A glutamate sat on a loop of the target, hypoxanthine phosphoribosyltransferase from Bacteroidota, and took hydrogen bonds from two separate stretches of the starting minibinder. All structures and outcomes here were computed, and none was measured experimentally.

Target: MLKVKDKEFELYLSERQLRERIQVLGGKLSEDYKSKDPVVLGVLNGAFMFLSDLMKEIDAPLQMAFIKIASYEATRSTGQVKEVIGLSMGIGDRHVIIVEDIVDTGRSMDYLIKKLKEHSPSSISVVSLLLKPEALESDVVVDYVGFEIPNKFVVGYGLDYDGYGRNLKEIYQLK

Starting binder: MTAEEYADRLATAIAEGKLNLGDIVEGLTAEQIREAERYALANAEKTPLTRKQLRRMFRYYKRRAAKREQ

That glutamate was E148, and its binder partners were Y61 and the backbone of G22. The binder's L19 rested on neighbouring F147, while its fourth helix lay across the target's L131, P133, E134 and L136 and formed salt bridges with D139 and D143.

## Mutant 1

Changing L to A at position 19, L to F at 21, Y to K at 60 and Y to D at 61 made predicted binding far looser. No reliable pose emerged. Both tyrosine rings were gone, and D61 would probably repel the target's E148.

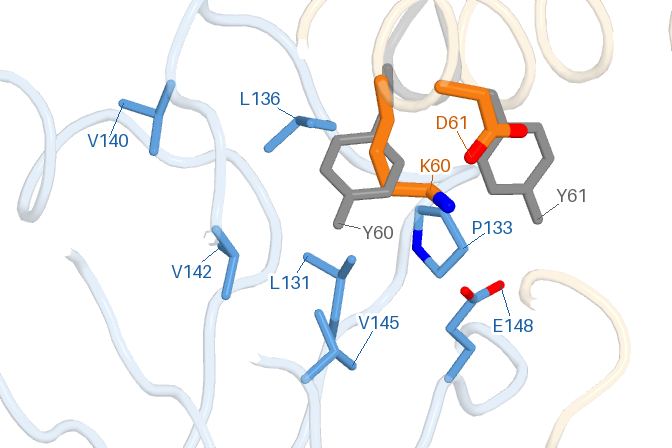
Y to K at 60 and Y to D at 61, overlaid on the earlier pose near L136 and E148, with old side chains gray, new ones orange and target residues blue. Throughout, dashed lines are the polar contacts of just the one model drawn; only those that persist from model to model count as bonds in the text.

## Mutant 2

Carrying L to F at position 19, L to A at 21, E to W at 26 and K to L at 67, the binder was predicted to interact far more weakly. It could not be placed confidently. Neither replacement at 26 or 67 could keep the salt bridges to the target's K28 and D143.

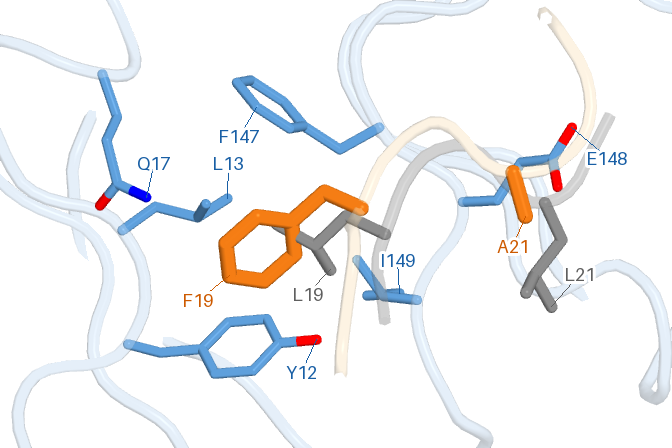
L to F at 19 and L to A at 21, near Y12, L13 and F147.

## Mutant 3

With Y to H at position 61, the modelled complex seemed more loosely bound. Histidine still touched and hydrogen-bonded the target's E148, and the binder's R64 gained a bond to the D143 backbone. The contacts did not explain the loss.

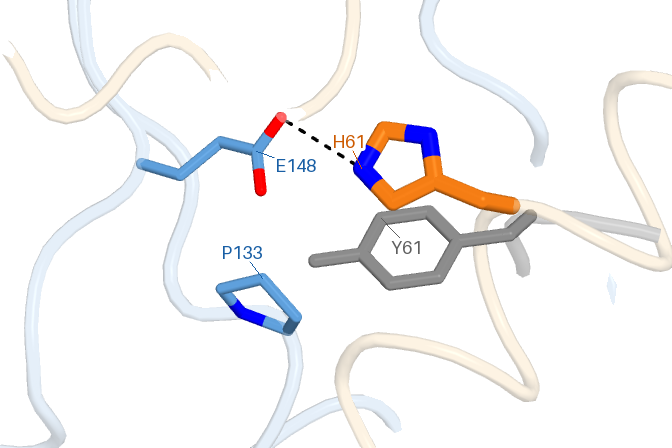
Y to H at 61, near P133 and E148.

## Mutant 4

Changing L to P at position 19, A to P at 44, K to R at 62 and R to N at 64 made predicted binding far tighter, and all four were kept. Where leucine had reached only the target's F147, P19 also met Y12 and L13. The binder's G17 bonded to Y12, and N20 left R21 for F147 and the backbone of E148.

Positions 44 and 62 made no lasting contact, and N64 lost V141. The binder also gave up E26's salt bridge and Y60's bond to V142. Proline may have stiffened the loop against a hydrophobic patch, but it was never tested alone.

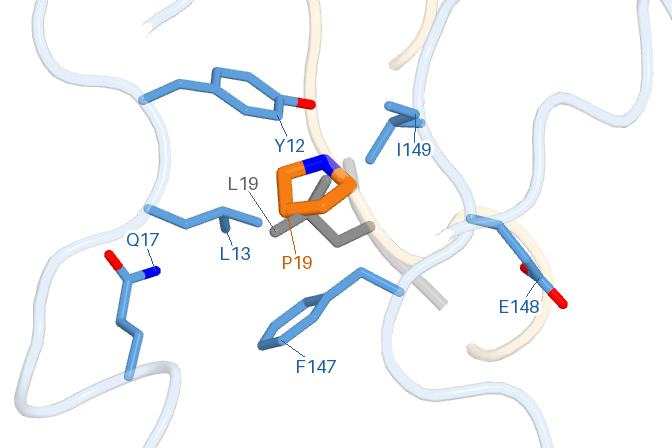
L to P at 19, near Y12, L13 and F147.

## Mutant 5

Carrying K to R at position 18, P to D at 19, L to V at 21 and Q to K at 53, the binder was predicted to interact far more weakly than the best design so far. Its placement was uncertain. Aspartate plausibly suited the hydrophobic patch under P19 poorly.

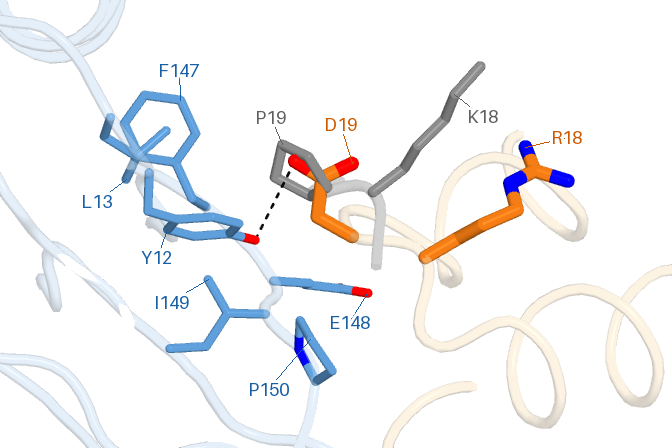
P to D at 19 and K to R at 18, near Y12, F147 and P150.

## Mutant 6

With N to T at position 20, R to F at 56, Y to F at 61 and R to N at 63, the modelled complex seemed far looser. It had no dependable pose. Phenylalanine could not reproduce R56's salt bridge to the target's E137, though no substitution could be singled out.

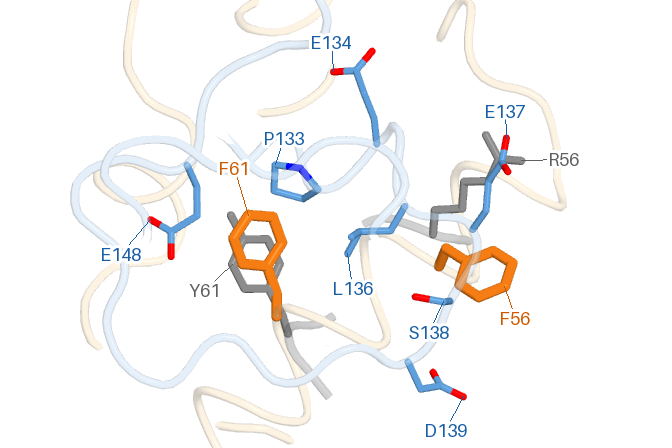
R to F at 56 and Y to F at 61, near E137 and E148.

## Mutant 7

Changing G to Y at position 22, M to F at 57, Y to R at 60 and Y to I at 61 made predicted binding far looser. No convincing arrangement was found. All four original residues had contacted the target's P133 or E148, and a ring replacing glycine may have crowded that area.

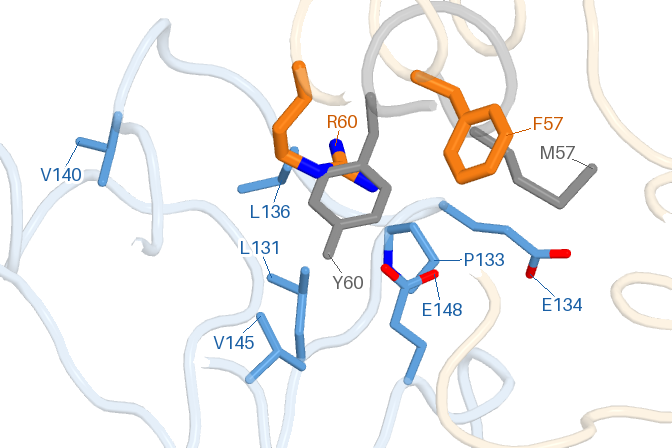
Y to R at 60 and M to F at 57, near L131, P133 and L136.

## Mutant 8

Carrying L to F at position 49 and R to I at 56, the binder was predicted to interact far more weakly. F49 lost the target's E134. R56 had stretched from E134 to a salt bridge with E137, whereas the short, neutral isoleucine reached only P133 and E134. The binder shifted, gaining salt bridges to R21 and K28 but losing its G17 and P19 contacts with Y12.

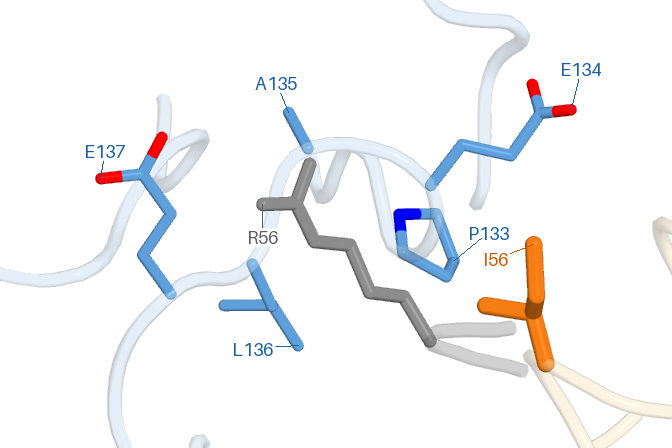
R to I at 56, beside P133 through E137.

## Mutant 9

With Y to V at position 61, the modelled complex seemed far more loosely bound. This substitution alone left the pose unresolved. Valine was probably too small to fill the ring's place beside the target's E148.

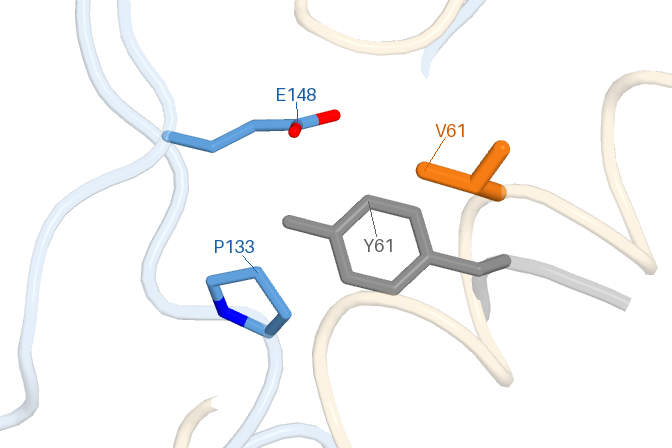
Y to V at 61, near P133 and E148.

## Mutant 10

Changing L to P at position 21 made predicted binding tighter, giving a new best design so far. Both residues only grazed the target's E148, while P19 lost Y12 and Y60 lost E148, so contacts did not explain the gain. Proline often suits the start of a helix and may have steadied the binder's second one.

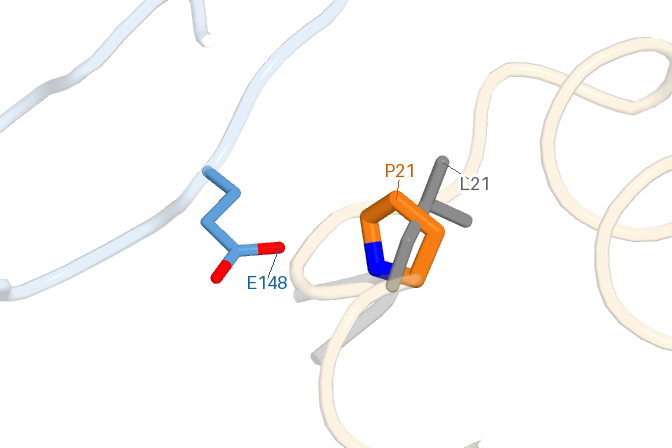
L to P at 21, near E148.

## Mutant 11

Carrying R to K at position 62, the binder was predicted to roughly match the best design so far, and arginine stayed. Neither side chain engaged the target consistently. The binder's R63 lost its bond to the D139 backbone at little apparent cost.

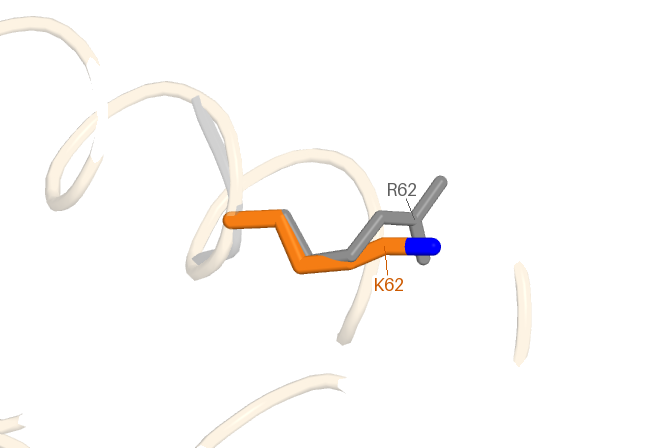
R to K at 62, with no target residue close enough to draw.

## Mutant 12

With P to G at position 19, P to Q at 21, L to Y at 49 and Y to D at 60, the modelled complex seemed far looser. No trustworthy pose remained. Losing two prolines may have slackened the backbone, and aspartate was an unlikely partner for the target's L131, P133 and L136.

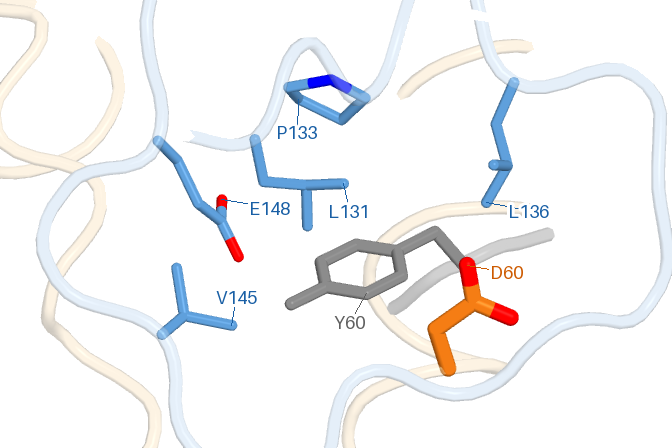
Y to D at 60, near L131, P133 and L136.

## Mutant 13

Changing Y to K at position 61 made predicted binding far looser. The binder could not be positioned reliably, although lysine might have paired with the target's E148. Shape apparently mattered more here than opposite charge.

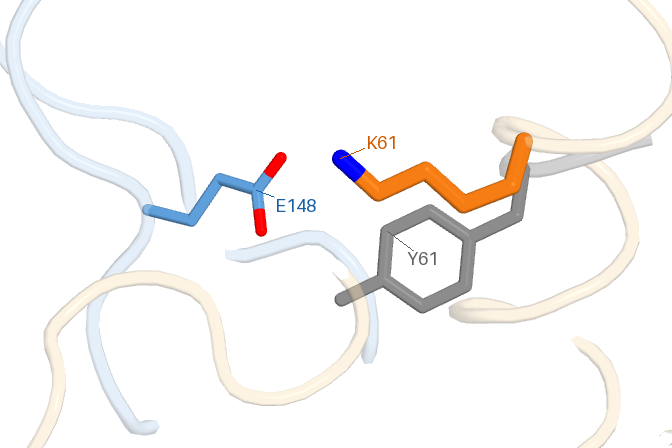
Y to K at 61, overlaid on the earlier pose near E148.

## Mutant 14

Carrying P to L at position 19, P to K at 21, V to I at 25 and E to D at 31, the binder was predicted to interact far more weakly. Its pose was undetermined. The conservative substitutions at 25 and 31 involved no stable target contacts, making the lost prolines the likelier cause.

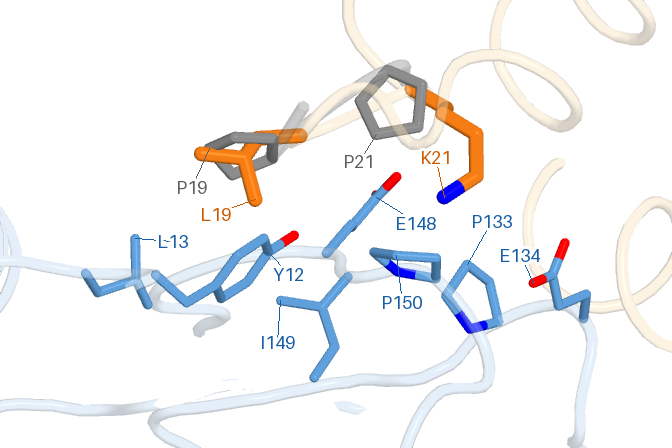
P to L at 19 and P to K at 21, near Y12, L13 and E148.

## Mutant 15

With G to R at position 22, R to V at 56, R to Y at 59 and Y to F at 60, the modelled complex seemed far looser. No credible docking emerged. Removing R56 and R59, the salt-bridge partners of the target's E137 and D139, may have contributed.

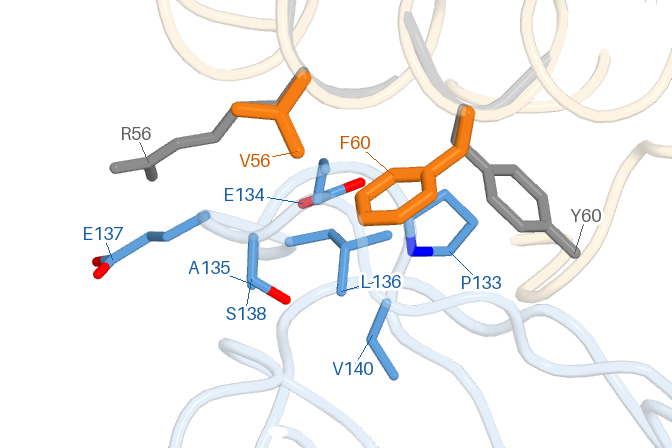
Y to F at 60 and R to V at 56, overlaid on the earlier pose near P133, L136 and E137.

## Mutant 16

Changing Y to I at position 60 made predicted binding far looser. Tyrosine had covered the target's L131, P133 and L136, but isoleucine reached only L136. The binder's R56 also lost its salt bridge, and new backbone bonds to E134 and L136 did not compensate. The patch seemed to need a broad ring.

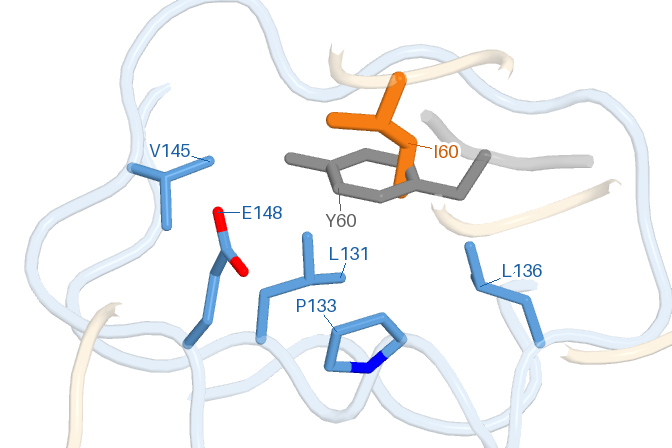
Y to I at 60, near L131, P133 and L136.

## Mutant 17

Carrying Y to F at position 61 and K to R at 67, the binder was predicted to interact more strongly, and both were kept. F61 only brushed the target's E148, while Y60 regained its contact and hydrogen bond there. R67 stayed against V141 without lysine's salt bridge to D143. The hydroxyl at 61 thus looked dispensable, though neither substitution could take sole credit.

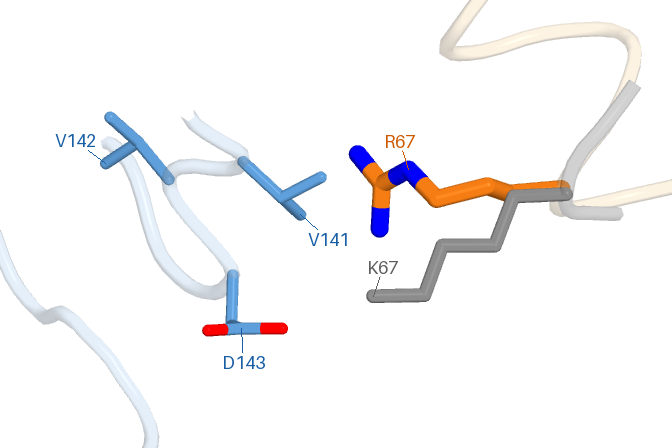
K to R at 67, near V141 and D143.

## Mutant 18

With F to M at position 61 and R to N at 63, the modelled complex seemed more loosely bound. M61 had no lasting target contact. R63 had lain against the target's D139 and bonded to its backbone, whereas the shorter asparagine made only a hydrogen bond to D139. Either substitution could have been responsible.

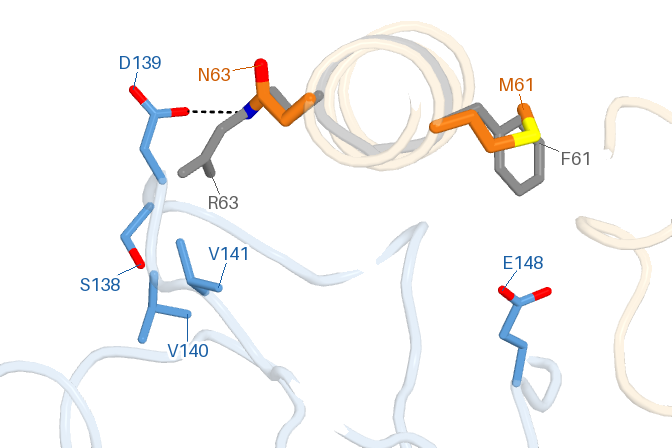
R to N at 63 and F to M at 61, near D139 and E148.

## What this target wants

Mutant 17 was the overall best, with a confidently modelled interface and far tighter predicted binding than the start.

Final binder: MTAEEYADRLATAIAEGKPNPGDIVEGLTAEQIREAERYALANPEKTPLTRKQLRRMFRYFRRNAARREQ

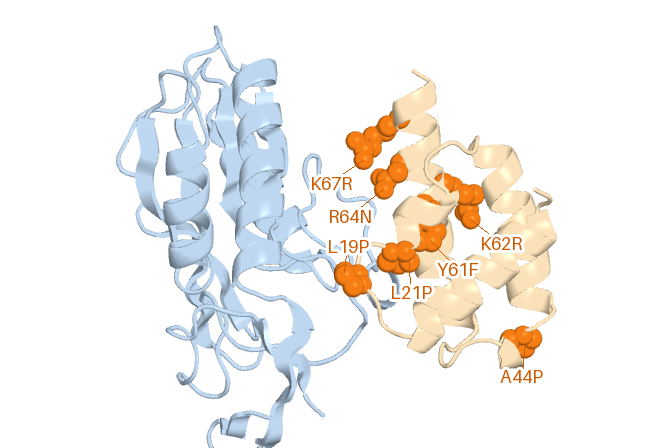
The final complex, with the target pale blue, the binder pale orange and side chains differing from the start as orange spheres.

The predictions favored two anchors meeting at the target's E148. One was the binder's 17 to 22 segment, with P19 against Y12, L13 and F147, proline at 21, and N20 and G22 hydrogen-bonding to E148. The other was the fourth helix, with Y60 spanning L131, P133 and L136 and bonding to E148, and a six-membered aromatic ring at 61.

Around these, the preferred design had L49, Q53 and M57 against the target's E134, and long, positive arginines at 56, 59 and 63 facing E137 and D139, although none of these was tested singly. The clearest things to avoid were isoleucine at 60 and valine, lysine or histidine at 61. Combinations that removed the proline at 19 or the arginine at 56 were also consistently disfavored.